Researcher: The target is histidinol-phosphate transaminase from a Gammaproteobacteria bacterium, in a sequence that may be only one of its domains: MSANFLLQEKDEIDKNAKAILTERSSLSTALSAIDGLSVYPSQANFILFRAPGANALFEALKTQGVLIKNLSSAPNLDNCLRVTVGSAEENALFITIVKGYYD
The starting binder is a nanobody, numbered sequentially from its first residue: DVQLVESGGGVVQPGGSLRLSCVASGYSVSTLALGWYRQAPGKEREKVAHITEEGEKVYADSAKGRFTISRDESKNTVYLQMNSLRPEDTAAYYCRAYNVREVRAYWGQGTLVTVSS

Modeller: Everything here, structures and outcomes alike, is computed: a change in binding is a prediction, not a measurement.

Researcher: The first mutant carries two CDR3 substitutions, R96->K and Y98->F. How does it compare with the starting design?

Modeller: It is predicted to be helpful, so it becomes the incumbent. In the starting design, the side chain of R96 hydrogen-bonds to the backbone of the target's G100, and Y98 packs against the target's G100 and Y101. K96 keeps its positive charge and reaches the backbone of K99, G100 and D103. F98 keeps the old contacts and adds the target's I97. Losing a hydroxyl probably suits that apolar neighbour, but the two changes arrive together, so neither earns the credit alone.

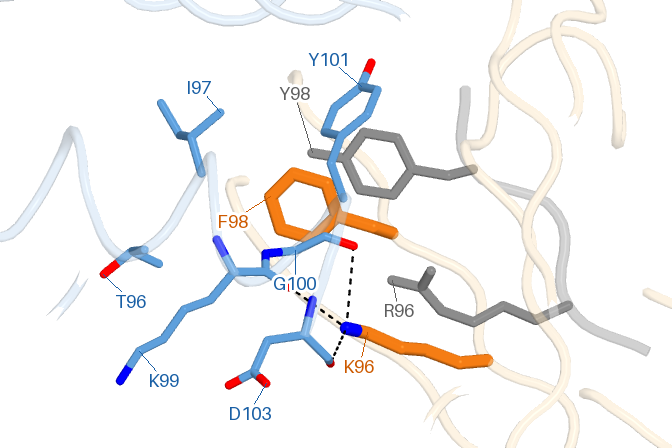
R96->K and Y98->F beside target residues I97, G100, Y101 and D103, with the old side chains in gray, the new ones in orange and the target in blue. In every panel, a dashed line is a polar contact in that particular model; the text goes by what most predictions agree on, which may be fewer bonds.

Researcher: Next, A33->S in CDR1 and T52->V in CDR2, on that incumbent.

Modeller: This pair is predicted to diminish binding, and the incumbent stays. A33 packs on the target's Y101; S33 does too, and its side chain adds a hydrogen bond to that residue's backbone. T52 rests on the target's A56, whereas V52 shifts to Y101 and Y102. Elsewhere, F98 loses I97 and K96 loses the backbone of K99. Valine is about threonine's size but lacks the hydroxyl, which may matter here, though the contacts don't settle it.

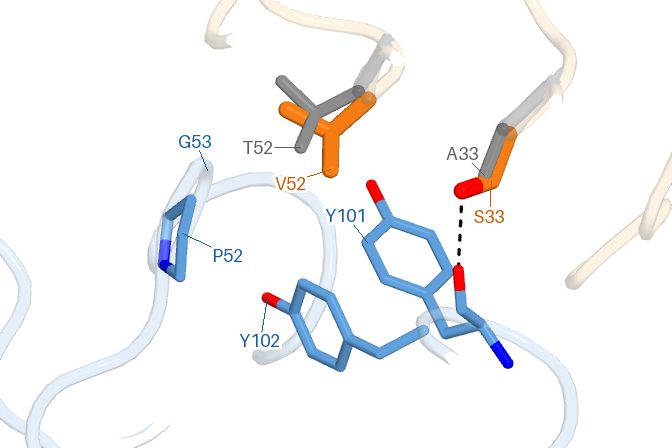
T52->V and A33->S near target residues P52, G53, Y101 and Y102, with the old binder laid onto the new pose.

Researcher: What if A33->S is paired with E53->T, in CDR2, instead?

Modeller: That mutant is predicted to be harmless: about level with the incumbent, which is kept. S33 again gains its hydrogen bond to the backbone of Y101. T53 does what E53 did, hydrogen-bonding to the target's Y101 and packing on it. K96 drops its bonds to the backbone of K99 and G100, while K47 in the framework picks up the target's D35. A plausible reading is that threonine's small polar side chain can stand in for glutamate, with gains and losses roughly cancelling.

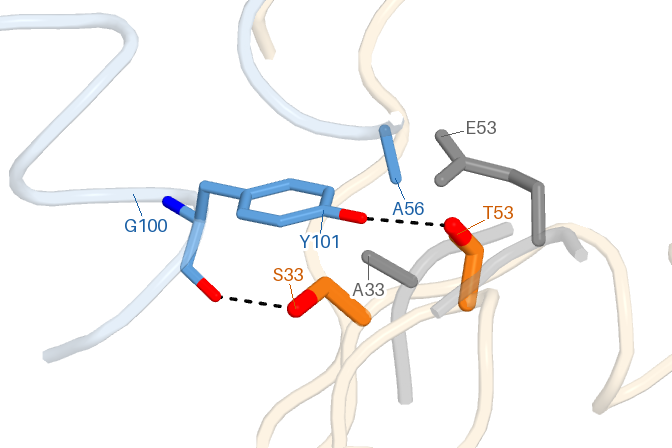
E53->T and A33->S near target residues A56, G100 and Y101.

Researcher: And A33->S with E102->L, in CDR3?

Modeller: The predicted effect is negative, so the incumbent stands. S33 behaves as before, and residue 102 has no steady contact with the target as either glutamate or leucine. K96 loses the backbone of K99, but H50 and V100 both gain packing on Y101. These contacts don't explain the result. Since A33->S also appears in a mutant that breaks even, E102->L is the likelier suspect, without being proven.

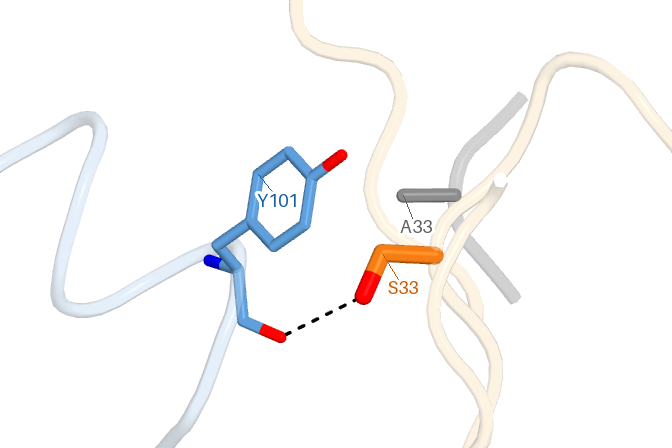
A33->S beside the target's Y101.

Researcher: Now two larger side chains: E53->F in CDR2 and V100->H in CDR3.

Modeller: Together they are predicted to be severely harmful, and the incumbent is unchanged. E53 hydrogen-bonds to the target's Y101 and packs on it; V100 packs on A60, and its own backbone bonds to Q64. With both replaced, the model finds no placement it can trust, so there are no new contacts to interpret. One inference is that a bulky apolar ring at 53 and a polar one at 100 both fit poorly, but the pair can't be separated.

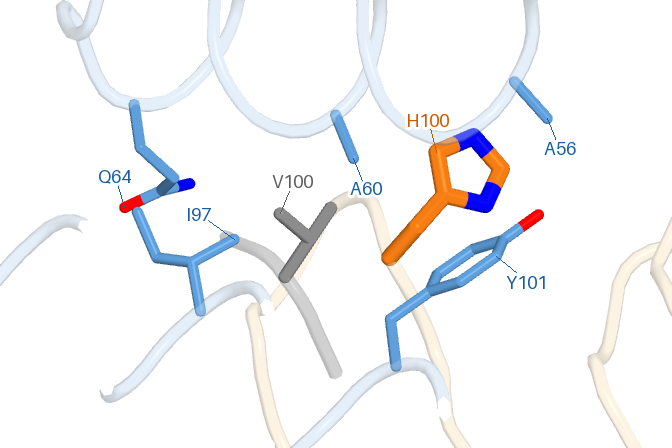
V100->H near target residues A56, A60, Q64, I97 and Y101.

Researcher: Try E53->M in CDR2 with F98->T in CDR3.

Modeller: Binding is predicted to diminish sharply, leaving the incumbent in place. E53 gives up its hydrogen bond to Y101, since methionine's side chain can't readily replace it. F98, which lies against the target's I97, G100 and Y101, shrinks to a small polar threonine. No reliable pose emerges. Loss of the aromatic surface at 98 is a reasonable suspect, but the methionine may share the blame.

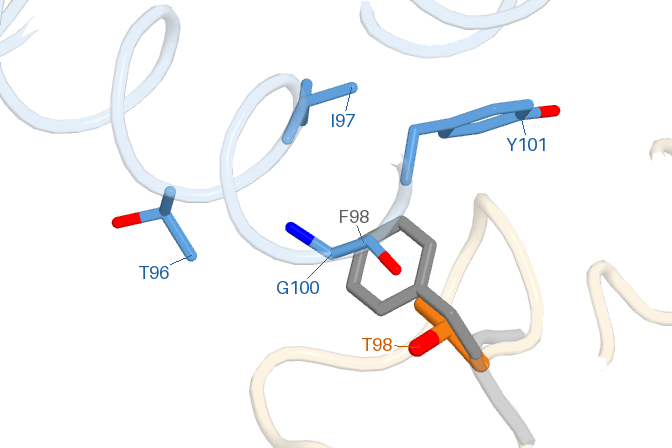
F98->T near target residues T96, I97, G100 and Y101, with the variant laid onto the earlier design's pose.

Researcher: Next come neighbours in CDR2: E53->T and E54->G.

Modeller: The predicted effect is positive, and this mutant becomes the incumbent. T53 keeps the side-chain hydrogen bond to the target's Y101 and adds one from its own backbone. E54 packs on A56, while G54 hardly touches anything. Elsewhere, K47 forms a salt bridge with the target's D103, and K96 also leans on D103. Removing negative charge close to the target's E59 may help, though the pair shares the credit.

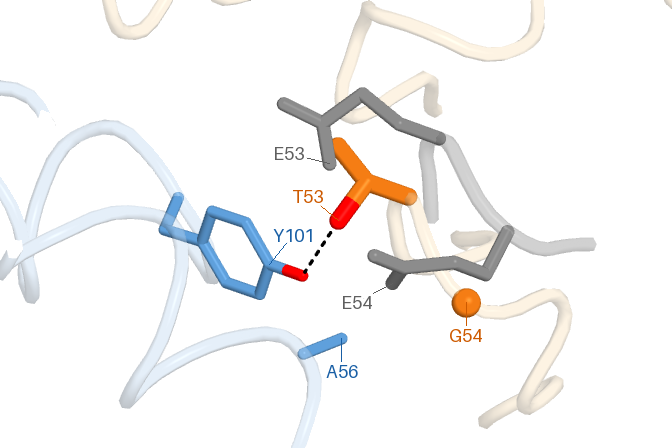
E53->T and E54->G near target residues A56 and Y101.

Researcher: On that background, H50->M and G54->F, both in CDR2.

Modeller: This mutant is predicted to boost binding again, so it takes over as the incumbent. H50 packs on the target's Y102; M50 covers Y101 as well. Where G54 leaves a near-empty spot, F54 packs on N55, A56 and E59. The K47 salt bridge with D103 disappears, yet the outcome is still favourable. The likely reason is the extra apolar surface buried by the two new side chains, which can't be ranked against each other.

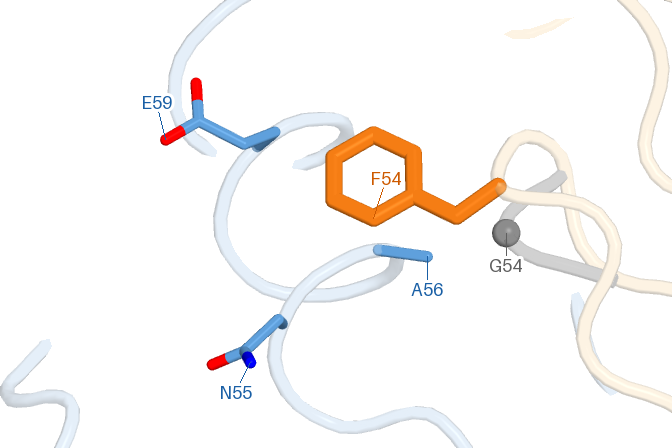
G54->F near target residues N55, A56 and E59.

Researcher: Does T52->W with F54->V, also in CDR2, change that?

Modeller: It does, and the pair is predicted to be strongly harmful; the incumbent remains. T52 sits against the target's A56 and Y101, and F54 covers N55, A56 and E59. After the swap the predicted pose can't be relied on. Tryptophan is probably too large for the space threonine fills, while valine offers less surface than phenylalanine. Which matters more is unknown.

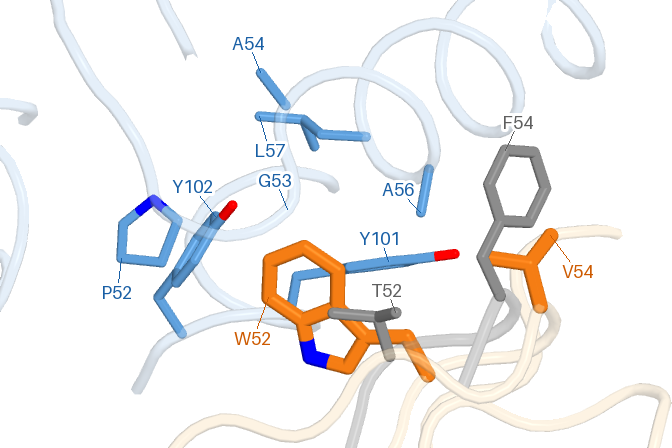
T52->W and F54->V near target residues P52, G53, A56, Y101 and Y102.

Researcher: F54->N in CDR2, together with K96->L in CDR3?

Modeller: The predicted effect is strongly negative, and the incumbent holds. K96 hydrogen-bonds through its side chain to the backbone of G100 and D103 and packs on D103. Leucine can't make those bonds and carries no positive charge to set beside the acidic D103. Asparagine, meanwhile, replaces a broad apolar ring with a small polar group. Either loss could plausibly hurt, and the model offers no dependable pose to divide them.

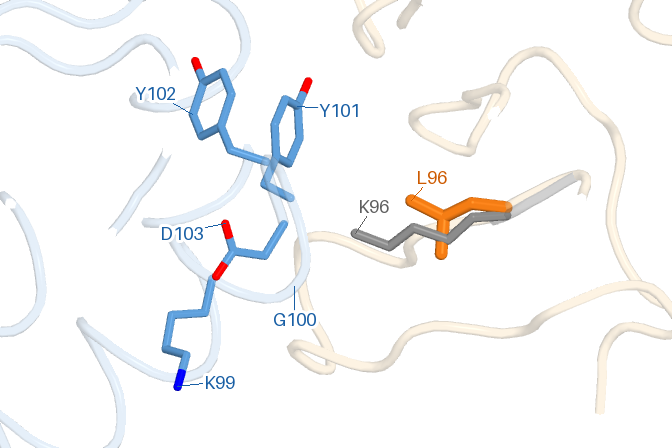
K96->L near target residues K99, G100, Y101, Y102 and D103, with the variant laid onto the earlier design's pose.

Researcher: Then F54->H in CDR2 with F98->L in CDR3.

Modeller: Another mutant predicted to be badly harmful, so nothing is carried forward. F54 gives up its place on N55, A56 and E59 to a more polar ring, and F98 gives up its place on I97, G100 and Y101 to a side chain that is apolar but not aromatic. The pose becomes untrustworthy. Perhaps both sites prefer phenylalanine's flat, greasy ring, but this pair alone can't show it.

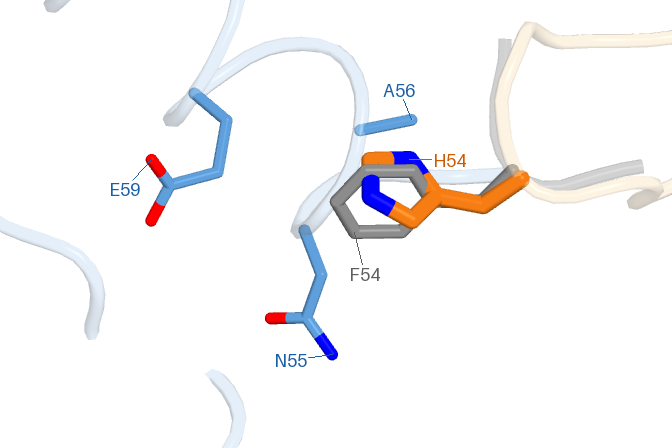
F54->H near target residues N55, A56 and E59, with the variant laid onto the earlier design's pose.

Researcher: A33->P in CDR1 and V100->K in CDR3?

Modeller: Binding is predicted to fall by a large margin, and the incumbent stays. A33 is a small residue packed on Y101. V100 packs on the target's A60, T63 and Y101, while its backbone bonds to Q64. Lysine would bring a long, charged chain to that mostly apolar patch, a likely problem. The proline is a second candidate, and no convincing pose exists to tell them apart.

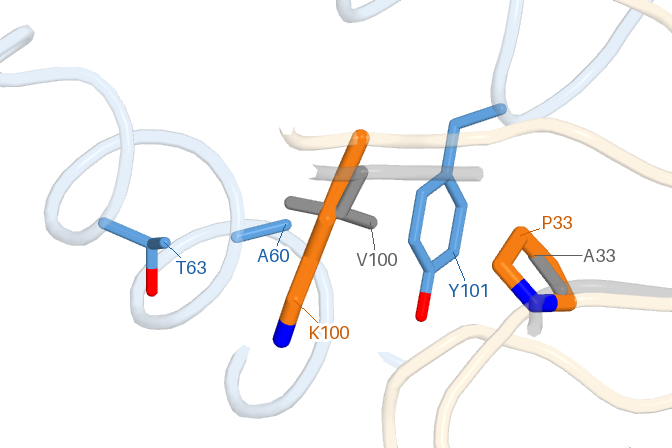
V100->K and A33->P near target residues A60, T63 and Y101, with the variant laid onto the earlier design's pose.

Researcher: Here is a gentler change at 54, F54->Y, joined by V100->E in CDR3.

Modeller: The pair is predicted to be harmful, though less drastically than the last, and is not kept. Y54 holds all three of F54's contacts: N55, A56 and E59. E100 keeps A60 and the backbone bond to Q64 but loses T63 and Y101. The contact losses therefore point to the charged glutamate, although the tyrosine's added hydroxyl isn't cleared.

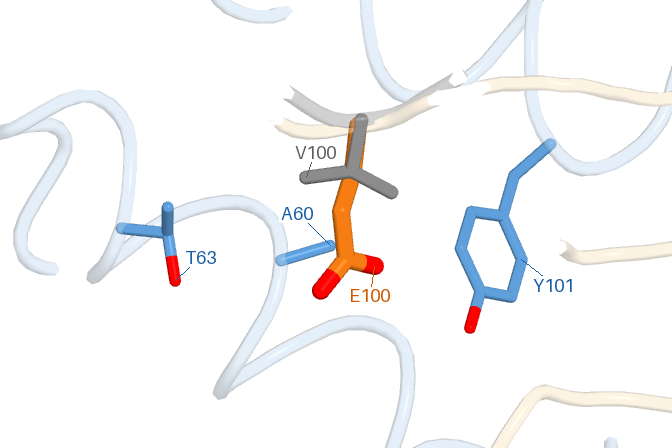
V100->E near target residues A60, T63 and Y101.

Researcher: What about F54->Y with T53->K, side by side in CDR2?

Modeller: This version is predicted to be far more harmful than helpful, and the incumbent survives. T53 bonds to Y101 through both its side chain and its backbone; K53 has no steady contact at all. This time Y54 keeps only A56, and T52 lets go of Y101. Lysine's longer, charged chain probably suits this spot less well than compact threonine.

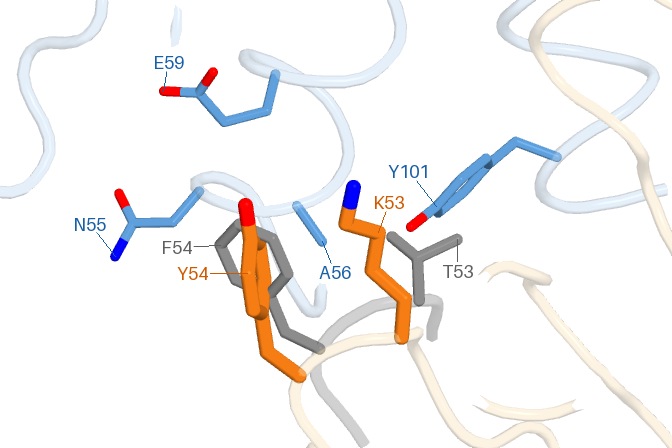
F54->Y and T53->K near target residues N55, A56, E59 and Y101.

Researcher: E56->D in CDR2 and V100->L in CDR3 look conservative. Are they?

Modeller: Not by this prediction: binding diminishes, and the incumbent is retained. E56 only grazes the target's G53 and A56, while D56 packs on G53. L100 keeps A60, Y101 and the backbone bond to Q64 but loses T63, and Y37 in the framework drops its bond to the backbone of Y102. Leucine's extra bulk may fit less neatly than valine, but the shorter acid at 56 could contribute.

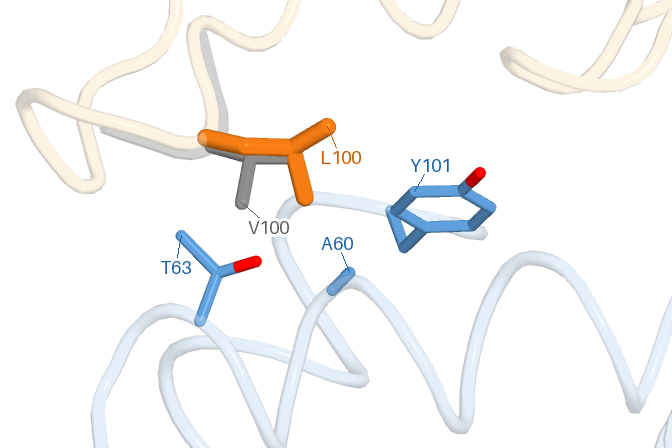
V100->L near target residues A60, T63 and Y101.

Researcher: F54->L in CDR2 with V100->N in CDR3?

Modeller: Strongly harmful, according to the prediction, so the incumbent is untouched. L54 still packs on N55 and A56 but misses E59. N100 holds A60 and the backbone bond to Q64 while losing T63 and Y101. T53 and Y37 each lose a hydrogen bond too. The simplest inference is that less aromatic surface at 54 and more polarity at 100 both weaken the fit.

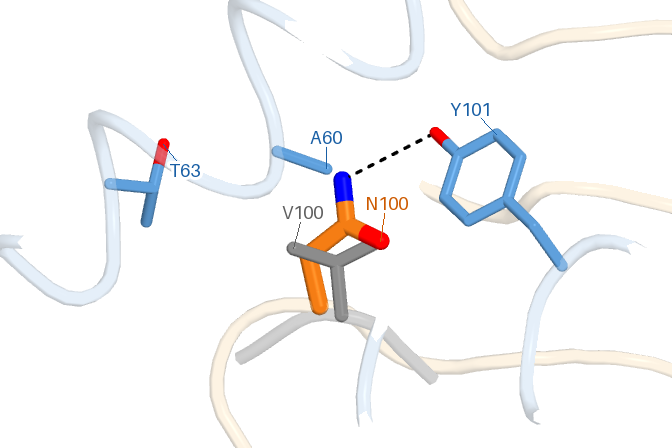
V100->N near target residues A60, T63 and Y101.

Researcher: Two CDR3 changes now: K96->H and V100->W.

Modeller: The predicted effect is negative and large; the incumbent stays. K96 loses its links to G100 and D103, and V100 its packing on A60, T63 and Y101, with no trustworthy pose to replace them. Tryptophan is much bigger than valine and may simply not fit, while histidine is shorter than lysine and less reliably charged. The two effects remain entangled.

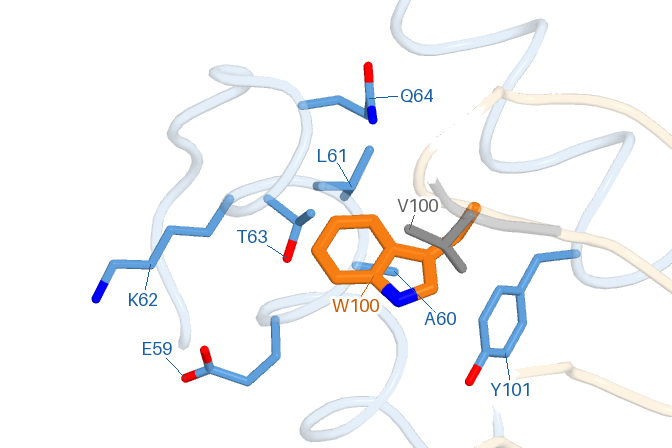
V100->W near target residues E59, A60, T63, Q64 and Y101, with the variant laid onto the earlier design's pose.

Researcher: E56->H in CDR2 and R101->N in CDR3?

Modeller: They are predicted to diminish binding greatly, and neither is adopted. Yet H56 packs on G53, which E56 barely meets, and residue 101 keeps its backbone hydrogen bond to the target's Q64 whichever side chain it carries. The listed contacts don't account for so large a drop. Both substitutions alter charge, which may matter, but that is only a guess.

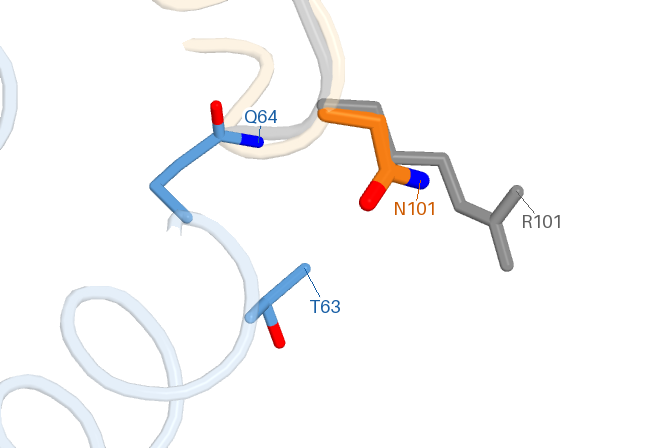
R101->N near target residues T63 and Q64.

Researcher: Last, F54->D in CDR2 with F98->Y in CDR3.

Modeller: This mutant is predicted to be harmful, and the incumbent is kept. D54 touches only A56, having lost N55 and E59. Y98 still packs on G100 and Y101, and its side chain gains a bond to the backbone of I97 in place of packing there. An acid close to the target's E59 is a likely liability, though the tyrosine may play a part.

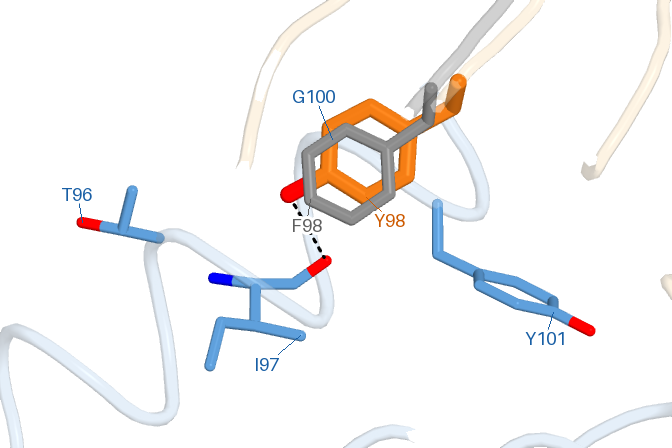
F98->Y near target residues T96, I97, G100 and Y101.

Researcher: So which design finishes on top?

Modeller: The one with H50->M and G54->F, built on the two earlier helpful mutants. It is predicted to bind far better than the starting design, from which it differs by H50->M, E53->T, E54->F, R96->K and Y98->F: DVQLVESGGGVVQPGGSLRLSCVASGYSVSTLALGWYRQAPGKEREKVAMITTFGEKVYADSAKGRFTISRDESKNTVYLQMNSLRPEDTAAYYCKAFNVREVRAYWGQGTLVTVSS

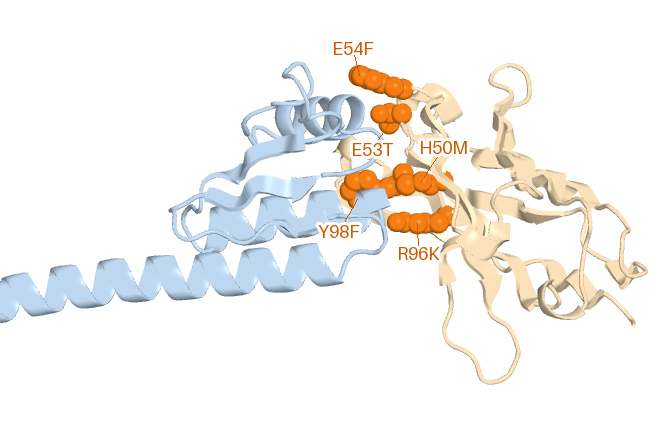
The whole final complex, target in pale blue and binder in pale orange, with the side chains that differ from the start as orange spheres.

Researcher: What, then, does this target want from a binder?

Modeller: The predictions favor an apolar CDR2 and CDR3 surface, with a few well-placed polar groups, against the helix around A56 to Q64 and the C-terminal stretch from I97 to D103. At 54, phenylalanine covers N55, A56 and E59; every replacement tried there fares worse, always alongside another change. Position 98 also favors phenylalanine, against I97, G100 and Y101, and threonine, leucine and tyrosine all appear in losing pairs. At 100, valine's small apolar side chain suits A60, T63 and Y101; larger, polar or charged substitutes all accompany losses.

Lysine at 96 looks valuable for reaching the backbone of G100 and D103. Threonine works at 53, bonding to Y101, whereas phenylalanine, methionine and lysine there belong to strongly harmful pairs. Methionine at 50 is promising but never tested apart from F54. Threonine at 52 and alanine at 33 are best left alone, although serine at 33 can be harmless.

What to avoid, then, is bulk at 52 or 100, charge at 100, an acid at 54, and loss of the positive charge at 96. Changes at 56, 101 and 102 also call for caution, even though their contacts don't show why. Because the substitutions come in pairs, each of these preferences is a lead to test singly, not a settled rule.